Client: My target is a flavodoxin domain-containing protein from Thermoplasmata, possibly just one domain of it: MGRTAVIYATGMTKNTKKVAEYIARQIGADIFNLKEITMINTTEYDTIVFGTGIHAGKPYKQLVEYIEKNKDSLVQKRLFLFIECMYNGEKGDAQRDAVAEQLGIQKAVYFNKKADEMNEAGFPKAVDDFIAEL

The starting design is a 91-residue minibinder: SSSSSSSAATAALIAEDEEELEEYQHEYMAVRAVLARLQRELRRLERAGPSGAGRRRMRRLRAYIRMLRSHLRDLRQAIREVRRSHRRHLQ

Predicted complex (target, then binder):
Amino acid sequence: MGRTAVIYATGMTKNTKKVAEYIARQIGADIFNLKEITMINTTEYDTIVFGTGIHAGKPYKQLVEYIEKNKDSLVQKRLFLFIECMYNGEKGDAQRDAVAEQLGIQKAVYFNKKADEMNEAGFPKAVDDFIAEL
Amino acid sequence: SSSSSSSAATAALIAEDEEELEEYQHEYMAVRAVLARLQRELRRLERAGPSGAGRRRMRRLRAYIRMLRSHLRDLRQAIREVRRSHRRHLQ
């Protein structure tokens, strides 16, 4: 049984950072911000939770570049992805599917800060559903 | 709102609106810049004449341009909504 890392890239409002920090606290994971550090040794982690916001319809390049540079070390790990974005419904589903395909991560979810159902910590309930699958 | 006792809560809501507006405006400008680059590339491919690779690239560019134009409309609407919320909190 190995450890879990949360590795994320966030935008100006830090919404992705807030979600990443909440997830890391709930599961006891180490947390890394790709806008502050790009060299992360993942040898001791068997599970990686990636997080990104959306910039011009795409994930942040820091995350794309990290996954590309490290794909050999990631191939044997359990990979999860959360996406913070402004969309729900069909547009949200299509964007999630496109990002998941681009990054090669099948277990992907997305959240909207303004979701109808929120937990007591102020995050969408879908975040708790995601945490339960980790 | 009532007297000064609610002013700290109102200030927090105003700050949240301003931060969100800044994020949407930044994304709006980023999308505009990407669109300009894609449209220039599409014009270059159109002038270069038909090839199989060129036609496939043009189709992908047109699809991405359509998606980004739709995204710009959504960002304008989101910006309008935040501006309405901001105005309400300032009252």

Where do they meet?

Consultant: Mostly on the target's loops: G11 to T13, I54 to K58, Y60, M86, Y87, K113 and K114, with K91 and Q95 in helical structure. The binder faces them with two helices. All structures and binding outcomes here are computed, not measured. Each variant is built on and compared with the working design, the best one so far.

Client: The binder's Y64, in helix 2, hydrogen-bonds to the target's A56 backbone and rests against its K58. Is the Y64L variant predicted to bind more strongly?

Consultant: No, it appears to bind more weakly. Leucine makes no lasting contact, and the binder's L68 also loses the target's A56. Tyrosine's reach and hydroxyl probably secure this loop.

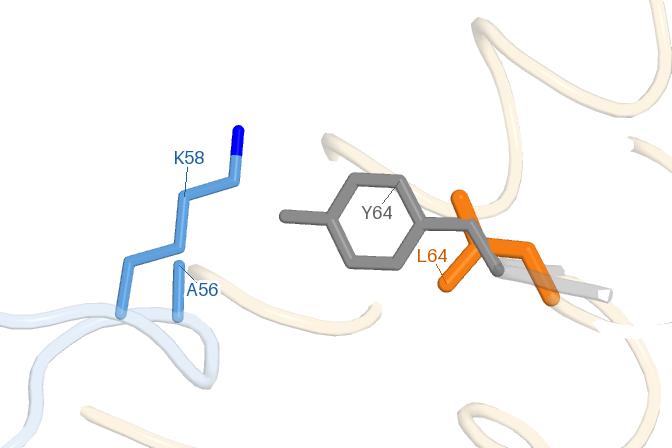
Y64L beside target A56 and K58, with the old side chain gray, the new one orange and target residues blue. Only one of the repeated predictions is pictured each time, with dashes for its possible hydrogen bonds; some don't hold up in repeat predictions, and the text doesn't count them.

Client: Briefly: E22Q, L75R, V82P and binding? E22 lies against target M12, L75 against target M86, and V82 has no regular partner.

Consultant: They greatly impair predicted binding, and no reliable complex emerges. Proline may disrupt helix 2, and arginine puts charge beside a greasy methionine, but the effects can't be separated.

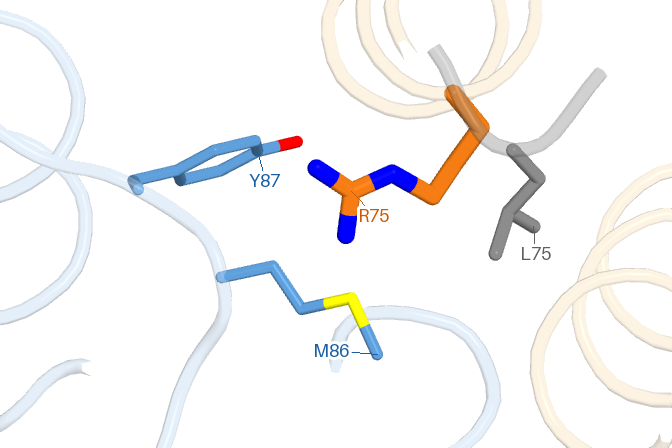
L75R near target M86 and Y87.

Client: In helix 1, E22 touches target M12, E23 packs and hydrogen-bonds with target T13, and V34 grazes target A56. Could E22D, E23K and V34P give a tighter hold?

Consultant: No, a far looser predicted hold, with no trustworthy placement. The charge reversal or the helix-breaking proline could each be responsible.

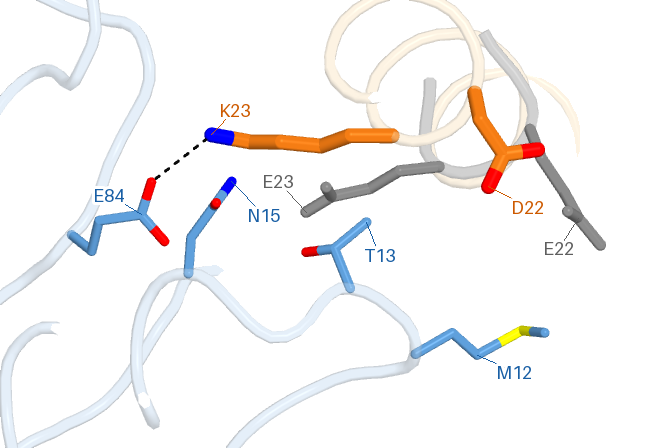
E23K and E22D near target M12, T13, N15 and E84.

Client: The binder's E27 leans on target H55 and hydrogen-bonds to the target's A56 backbone. Will E27I let it engage more strongly?

Consultant: No, less strongly in the model. Isoleucine keeps neither contact. An exposed loop backbone likely needs a polar partner, which a hydrocarbon side chain can't supply.

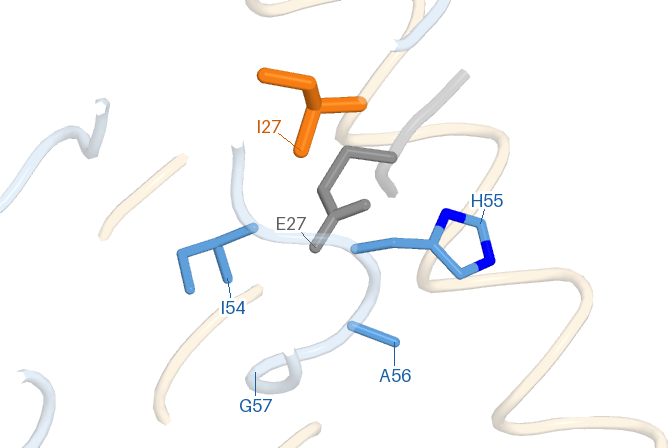
E27I beside target I54 to G57.

Client: Verdict on E27K, V34Y and L75R? E27 holds target H55 and A56, V34 brushes A56, and L75 meets target M86.

Consultant: Highly detrimental to predicted binding, leaving the docking uncertain. Lysine can't accept a hydrogen bond as glutamate can, though the two bulkier replacements may also contribute.

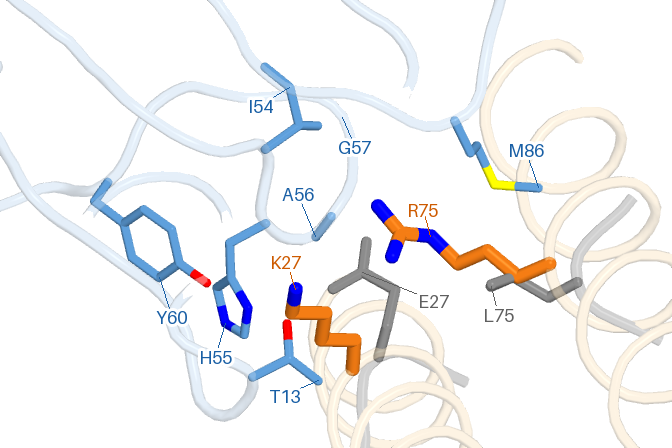
E27K and L75R, overlaid on the working design's pose, near target H55, A56 and M86.

Client: How's binding affected by E19S, M67L and S70Y? E19 rests on target T13, M67 skims target G57, and S70 hydrogen-bonds to target K91.

Consultant: Negatively, by the prediction. S19 only grazes the threonine, while L67 and Y70 find no stable partner. Contact thins in three places, so no single mutation takes the blame.

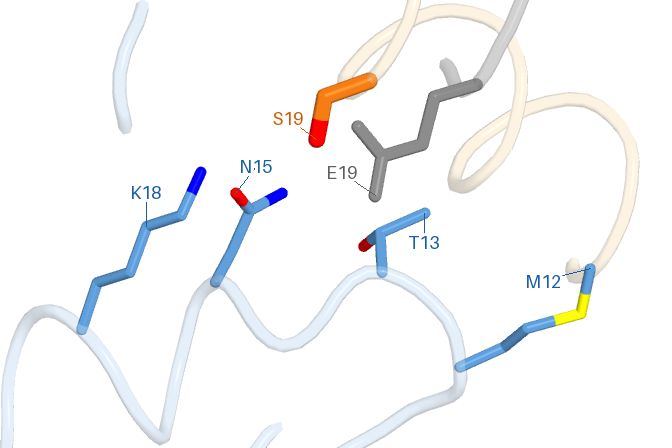
E19S near target M12, T13, N15 and K18.

Client: Take M67F alone, where the helix 2 methionine only just reaches target G57. Is it predicted to bind more strongly?

Consultant: Yes, it appears to, and it becomes the working design. Phenylalanine settles onto the target's G57. Glycine has no side chain, so its bare backbone plausibly suits a broad, flat ring.

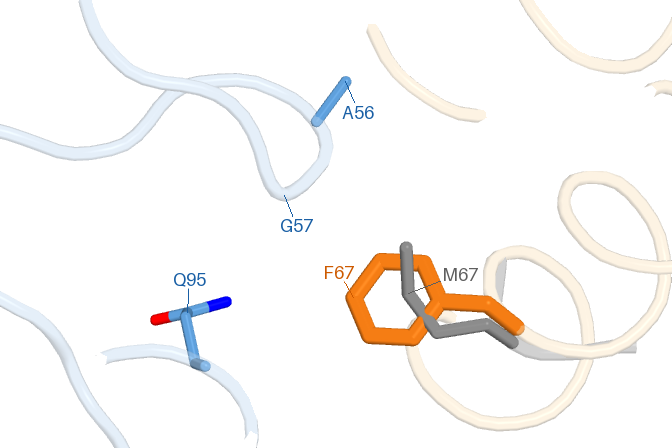
M67F near target A56, G57 and Q95.

Client: Briefly: S70G and binding? That serine hydrogen-bonds to target K91.

Consultant: No real effect is predicted, so serine stays. The hydrogen bond disappears, suggesting that this link to a flexible lysine is worth little.

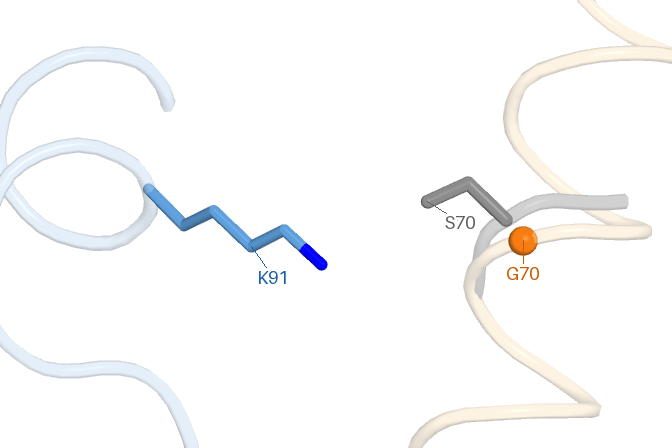
S70G beside target K91.

Client: E27 now hydrogen-bonds to target H55 and the A56 backbone, A30 just brushes H55, and the binder's R60 has no consistent contact. Could E27D, A30I and R60K tighten the hold?

Consultant: Yes, a tighter hold is predicted, and all three carry forward. D27 keeps the backbone bond and packs against the target's H55, which I30 now covers too. K60 stays unengaged, while the binder's E19 picks up packing on target T13. Retaining the acid while adding nonpolar surface may explain the gain, though no mutation is isolated.

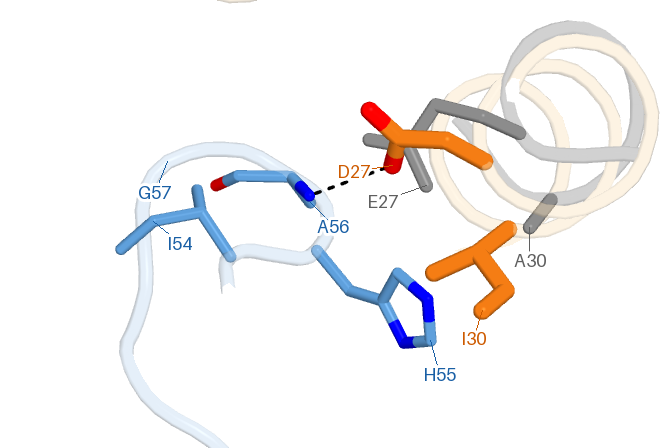
E27D and A30I beside target I54 to G57.

Client: Will E19H, F67N and D74Y let the binder engage more strongly? E19 touches target T13 and pairs with its K18 and K113. F67 covers target G57. D74 packs and hydrogen-bonds with target Y87 and forms a salt bridge to its K91.

Consultant: No, far less strongly, the model suggests, and it finds no dependable pose. Removing two acids and the ring together probably strips away too much.

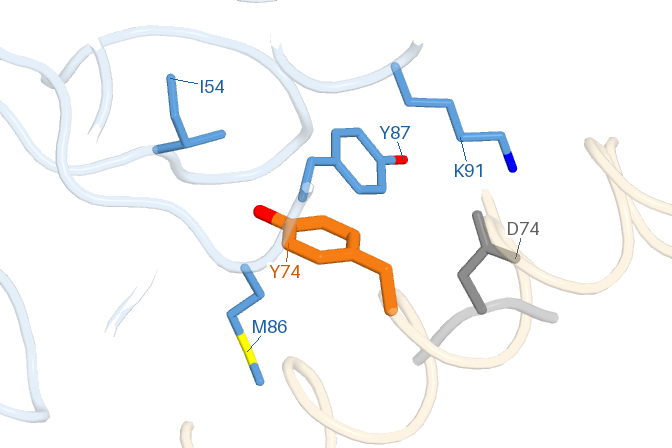
D74Y near target I54, M86, Y87 and K91.

Client: Verdict on E23H? The glutamate sits against target T13 and hydrogen-bonds to target Y60.

Consultant: Neutral in the prediction, so it isn't kept. Histidine still rests on the threonine but drops the hydrogen bond, which implies that the packing may matter more.

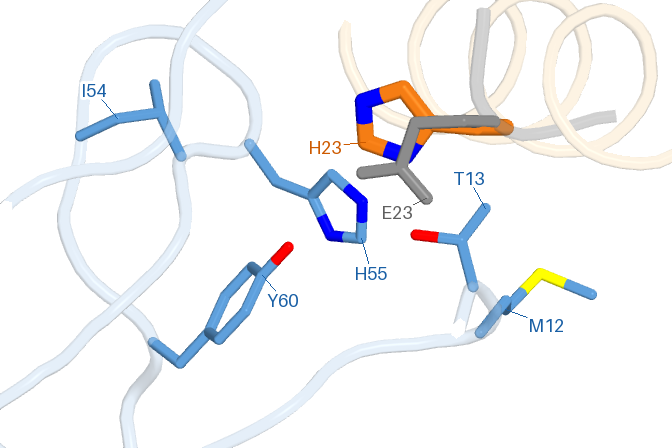
E23H among target M12, T13, I54, H55 and Y60.

Client: How's binding affected by E16D? That helix 1 glutamate lies against target K113.

Consultant: It isn't, really, as modelled, and E16 stays. The shorter aspartate hardly reaches the lysine, but it retains the charge, which may suffice at this edge.

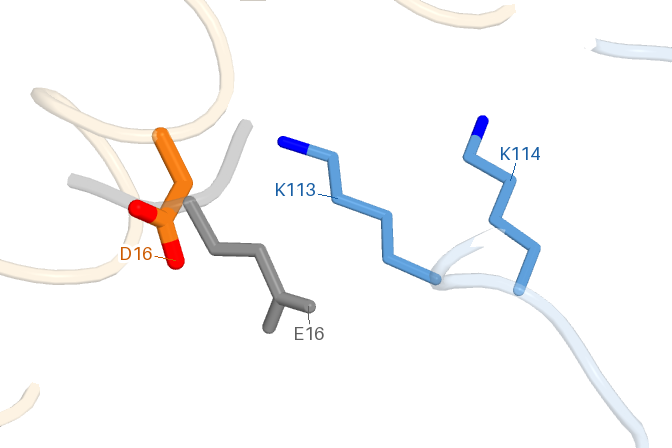
E16D near target K113 and K114.

Client: E23 contacts target T13 and Y60. H71 nestles against target M86 and Y87, hydrogen-bonding to the latter, and L75 adjoins M86. Is the E23Q, H71F, L75P variant predicted to bind more strongly?

Consultant: No, it appears far weaker, with no credible arrangement. Phenylalanine can't make histidine's hydrogen bond, and proline may kink helix 2. Those seem likelier causes than E23Q, since position 23 tolerates histidine.

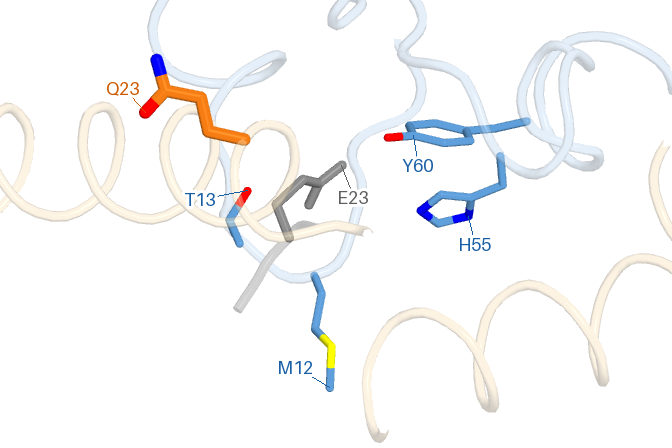
E23Q, overlaid on the working design's pose, near target M12, T13, H55 and Y60.

Client: Briefly: D17S and binding? D17, in helix 1, has no persistent target contact.

Consultant: No appreciable effect is expected, and the working design stands. Serine is equally unengaged, so there is presumably little to gain or lose.

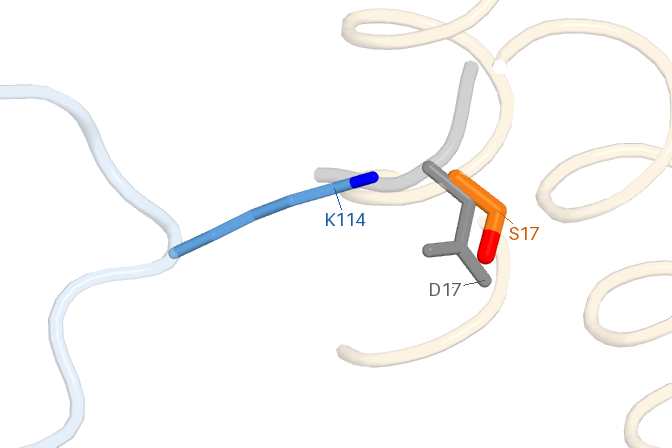
D17S near target K114.

Client: Could D17L, Y64K and L75F give a tighter hold? D17 is free, Y64 grips target A56 and K58, and L75 touches target M86.

Consultant: No, a much looser predicted hold, without a convincing complex. Losing the tyrosine already hurts with Y64L, and lysine here might also repel the target's K58. The other mutations' share is unknown.

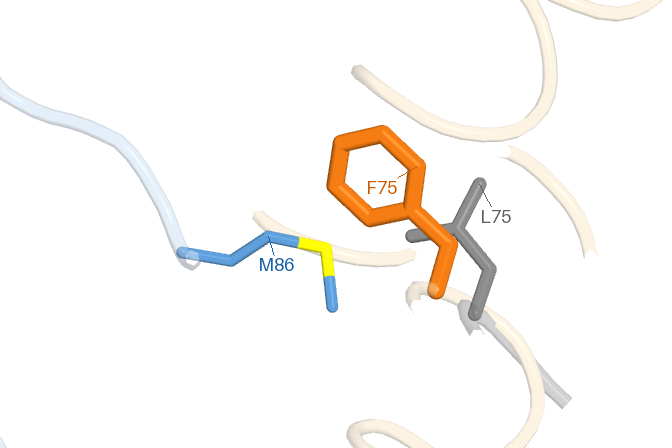
L75F, overlaid on the working design's pose, beside target M86.

Client: E22 rests on target M12, F67 on target G57, and A78 lightly touches target M86. Will E22G, F67E and A78D let the binder engage more strongly?

Consultant: No, much less strongly by prediction, and its position is unresolved. Glycine can loosen a helix, while the two new acids face surfaces that probably prefer nonpolar partners.

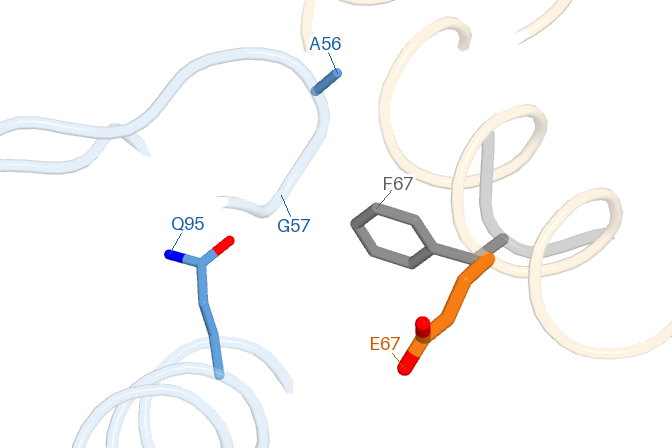
F67E, overlaid on the working design's pose, near target A56, G57 and Q95.

Client: Verdict on E19A, H26Y and D27P? E19 meets target T13, K18 and K113, H26 lies on target M12, and D27 holds target H55 and A56.

Consultant: Strongly detrimental, as computed. A19 and P27 lose their partners, though Y26 stays on the methionine and E23 gains a hydrogen bond to target N15. Proline is my main suspect, since it removes the bond to the target's backbone and strains helix 1.

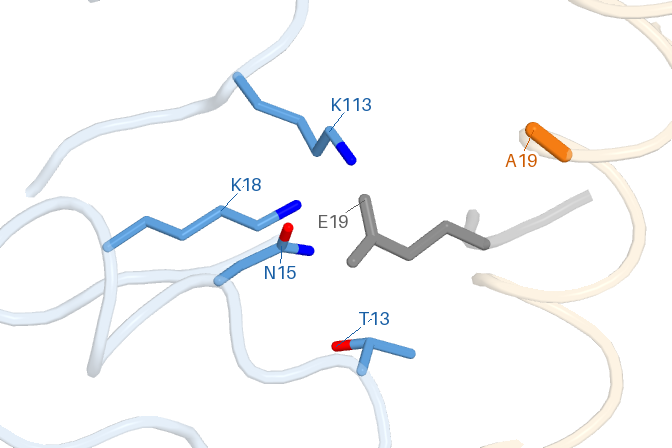
E19A near target T13, N15, K18 and K113.

Client: How's binding affected by Y24F, D27L and V34L? Y24 touches target M86, D27 engages target H55 and A56, and V34 skims A56.

Consultant: Negatively, in the model. F24 and L27 make no sustained contact, and L34 still only skims. This echoes E27I, so losing the acid likely matters, although Y24F may add to the cost.

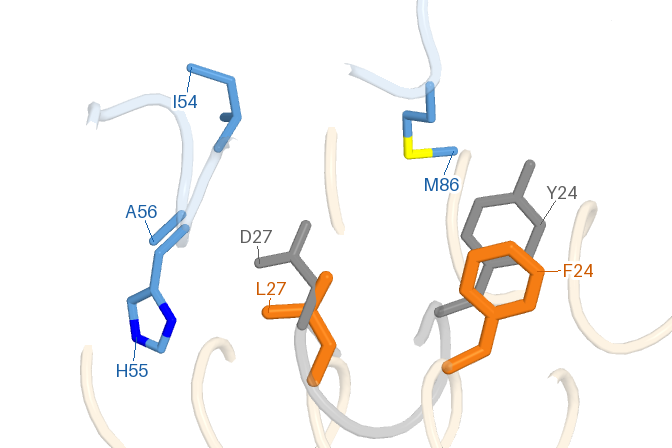
D27L and Y24F near target I54, H55, A56 and M86.

Client: E19 packs on target T13 and forms salt bridges with its K18 and K113, while E22 and H26 flank target M12. Is the E19S, E22A, H26M variant predicted to bind more strongly?

Consultant: Yes, it appears to, and all three are kept. S19 still touches the threonine, A22 and M26 both lie against the target's M12, and the binder's E16 gains a salt bridge to target K113. Less polar surroundings plausibly suit that methionine. E19S also occurs in a weaker variant, so the credit belongs to the combination.

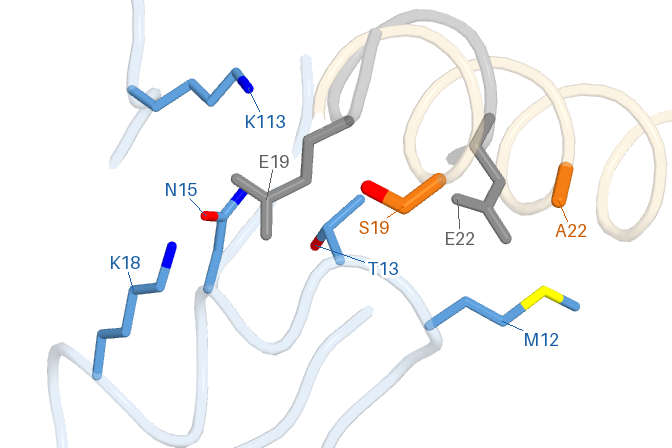
E19S and E22A near target M12, T13, N15, K18 and K113.

Client: Which design comes out best overall?

Consultant: That one, carrying E19S, E22A, H26M, E27D, A30I, R60K and M67F. Its predicted binding is far better than the starting design's, with a confidently modelled interface.

Its sequence is: SSSSSSSAATAALIAEDESELAEYQMDYMIVRAVLARLQRELRRLERAGPSGAGRRRMRKLRAYIRFLRSHLRDLRQAIREVRRSHRRHLQ

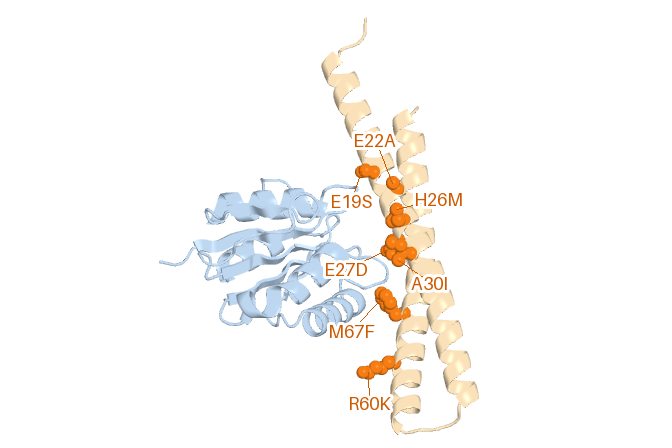
The final complex, with the target pale blue, the binder pale orange and side chains that differ from the start as orange spheres.

Client: So what does this target want from a binder?

Consultant: The predictions favor a close fit around the target's H55 to K58 loop. The binder needs an acid at 27 and tyrosine at 64 to hydrogen-bond to that backbone, and phenylalanine at 67 over the glycine. Single mutations support those positions best. Nonpolar I30, V31 and L68 complete the enclosure.

With less direct evidence, they favor nonpolar A22 and M26 against target M12, and polar H71 and D74 at target Y87, with D74 also pairing with target K91. The binder's S19 and E23 cover target T13, and its acidic E16 and E20 meet target K113. Positions 16, 17, 23 and 70 each tolerate the one substitution tried alone.

Avoid hydrophobic residues at 27 and losing the rings at 64 or 67. Be wary of helical prolines, new charges beside the target's M86 or G57, and replacing the binder's L75, although those warnings come only from combined mutations.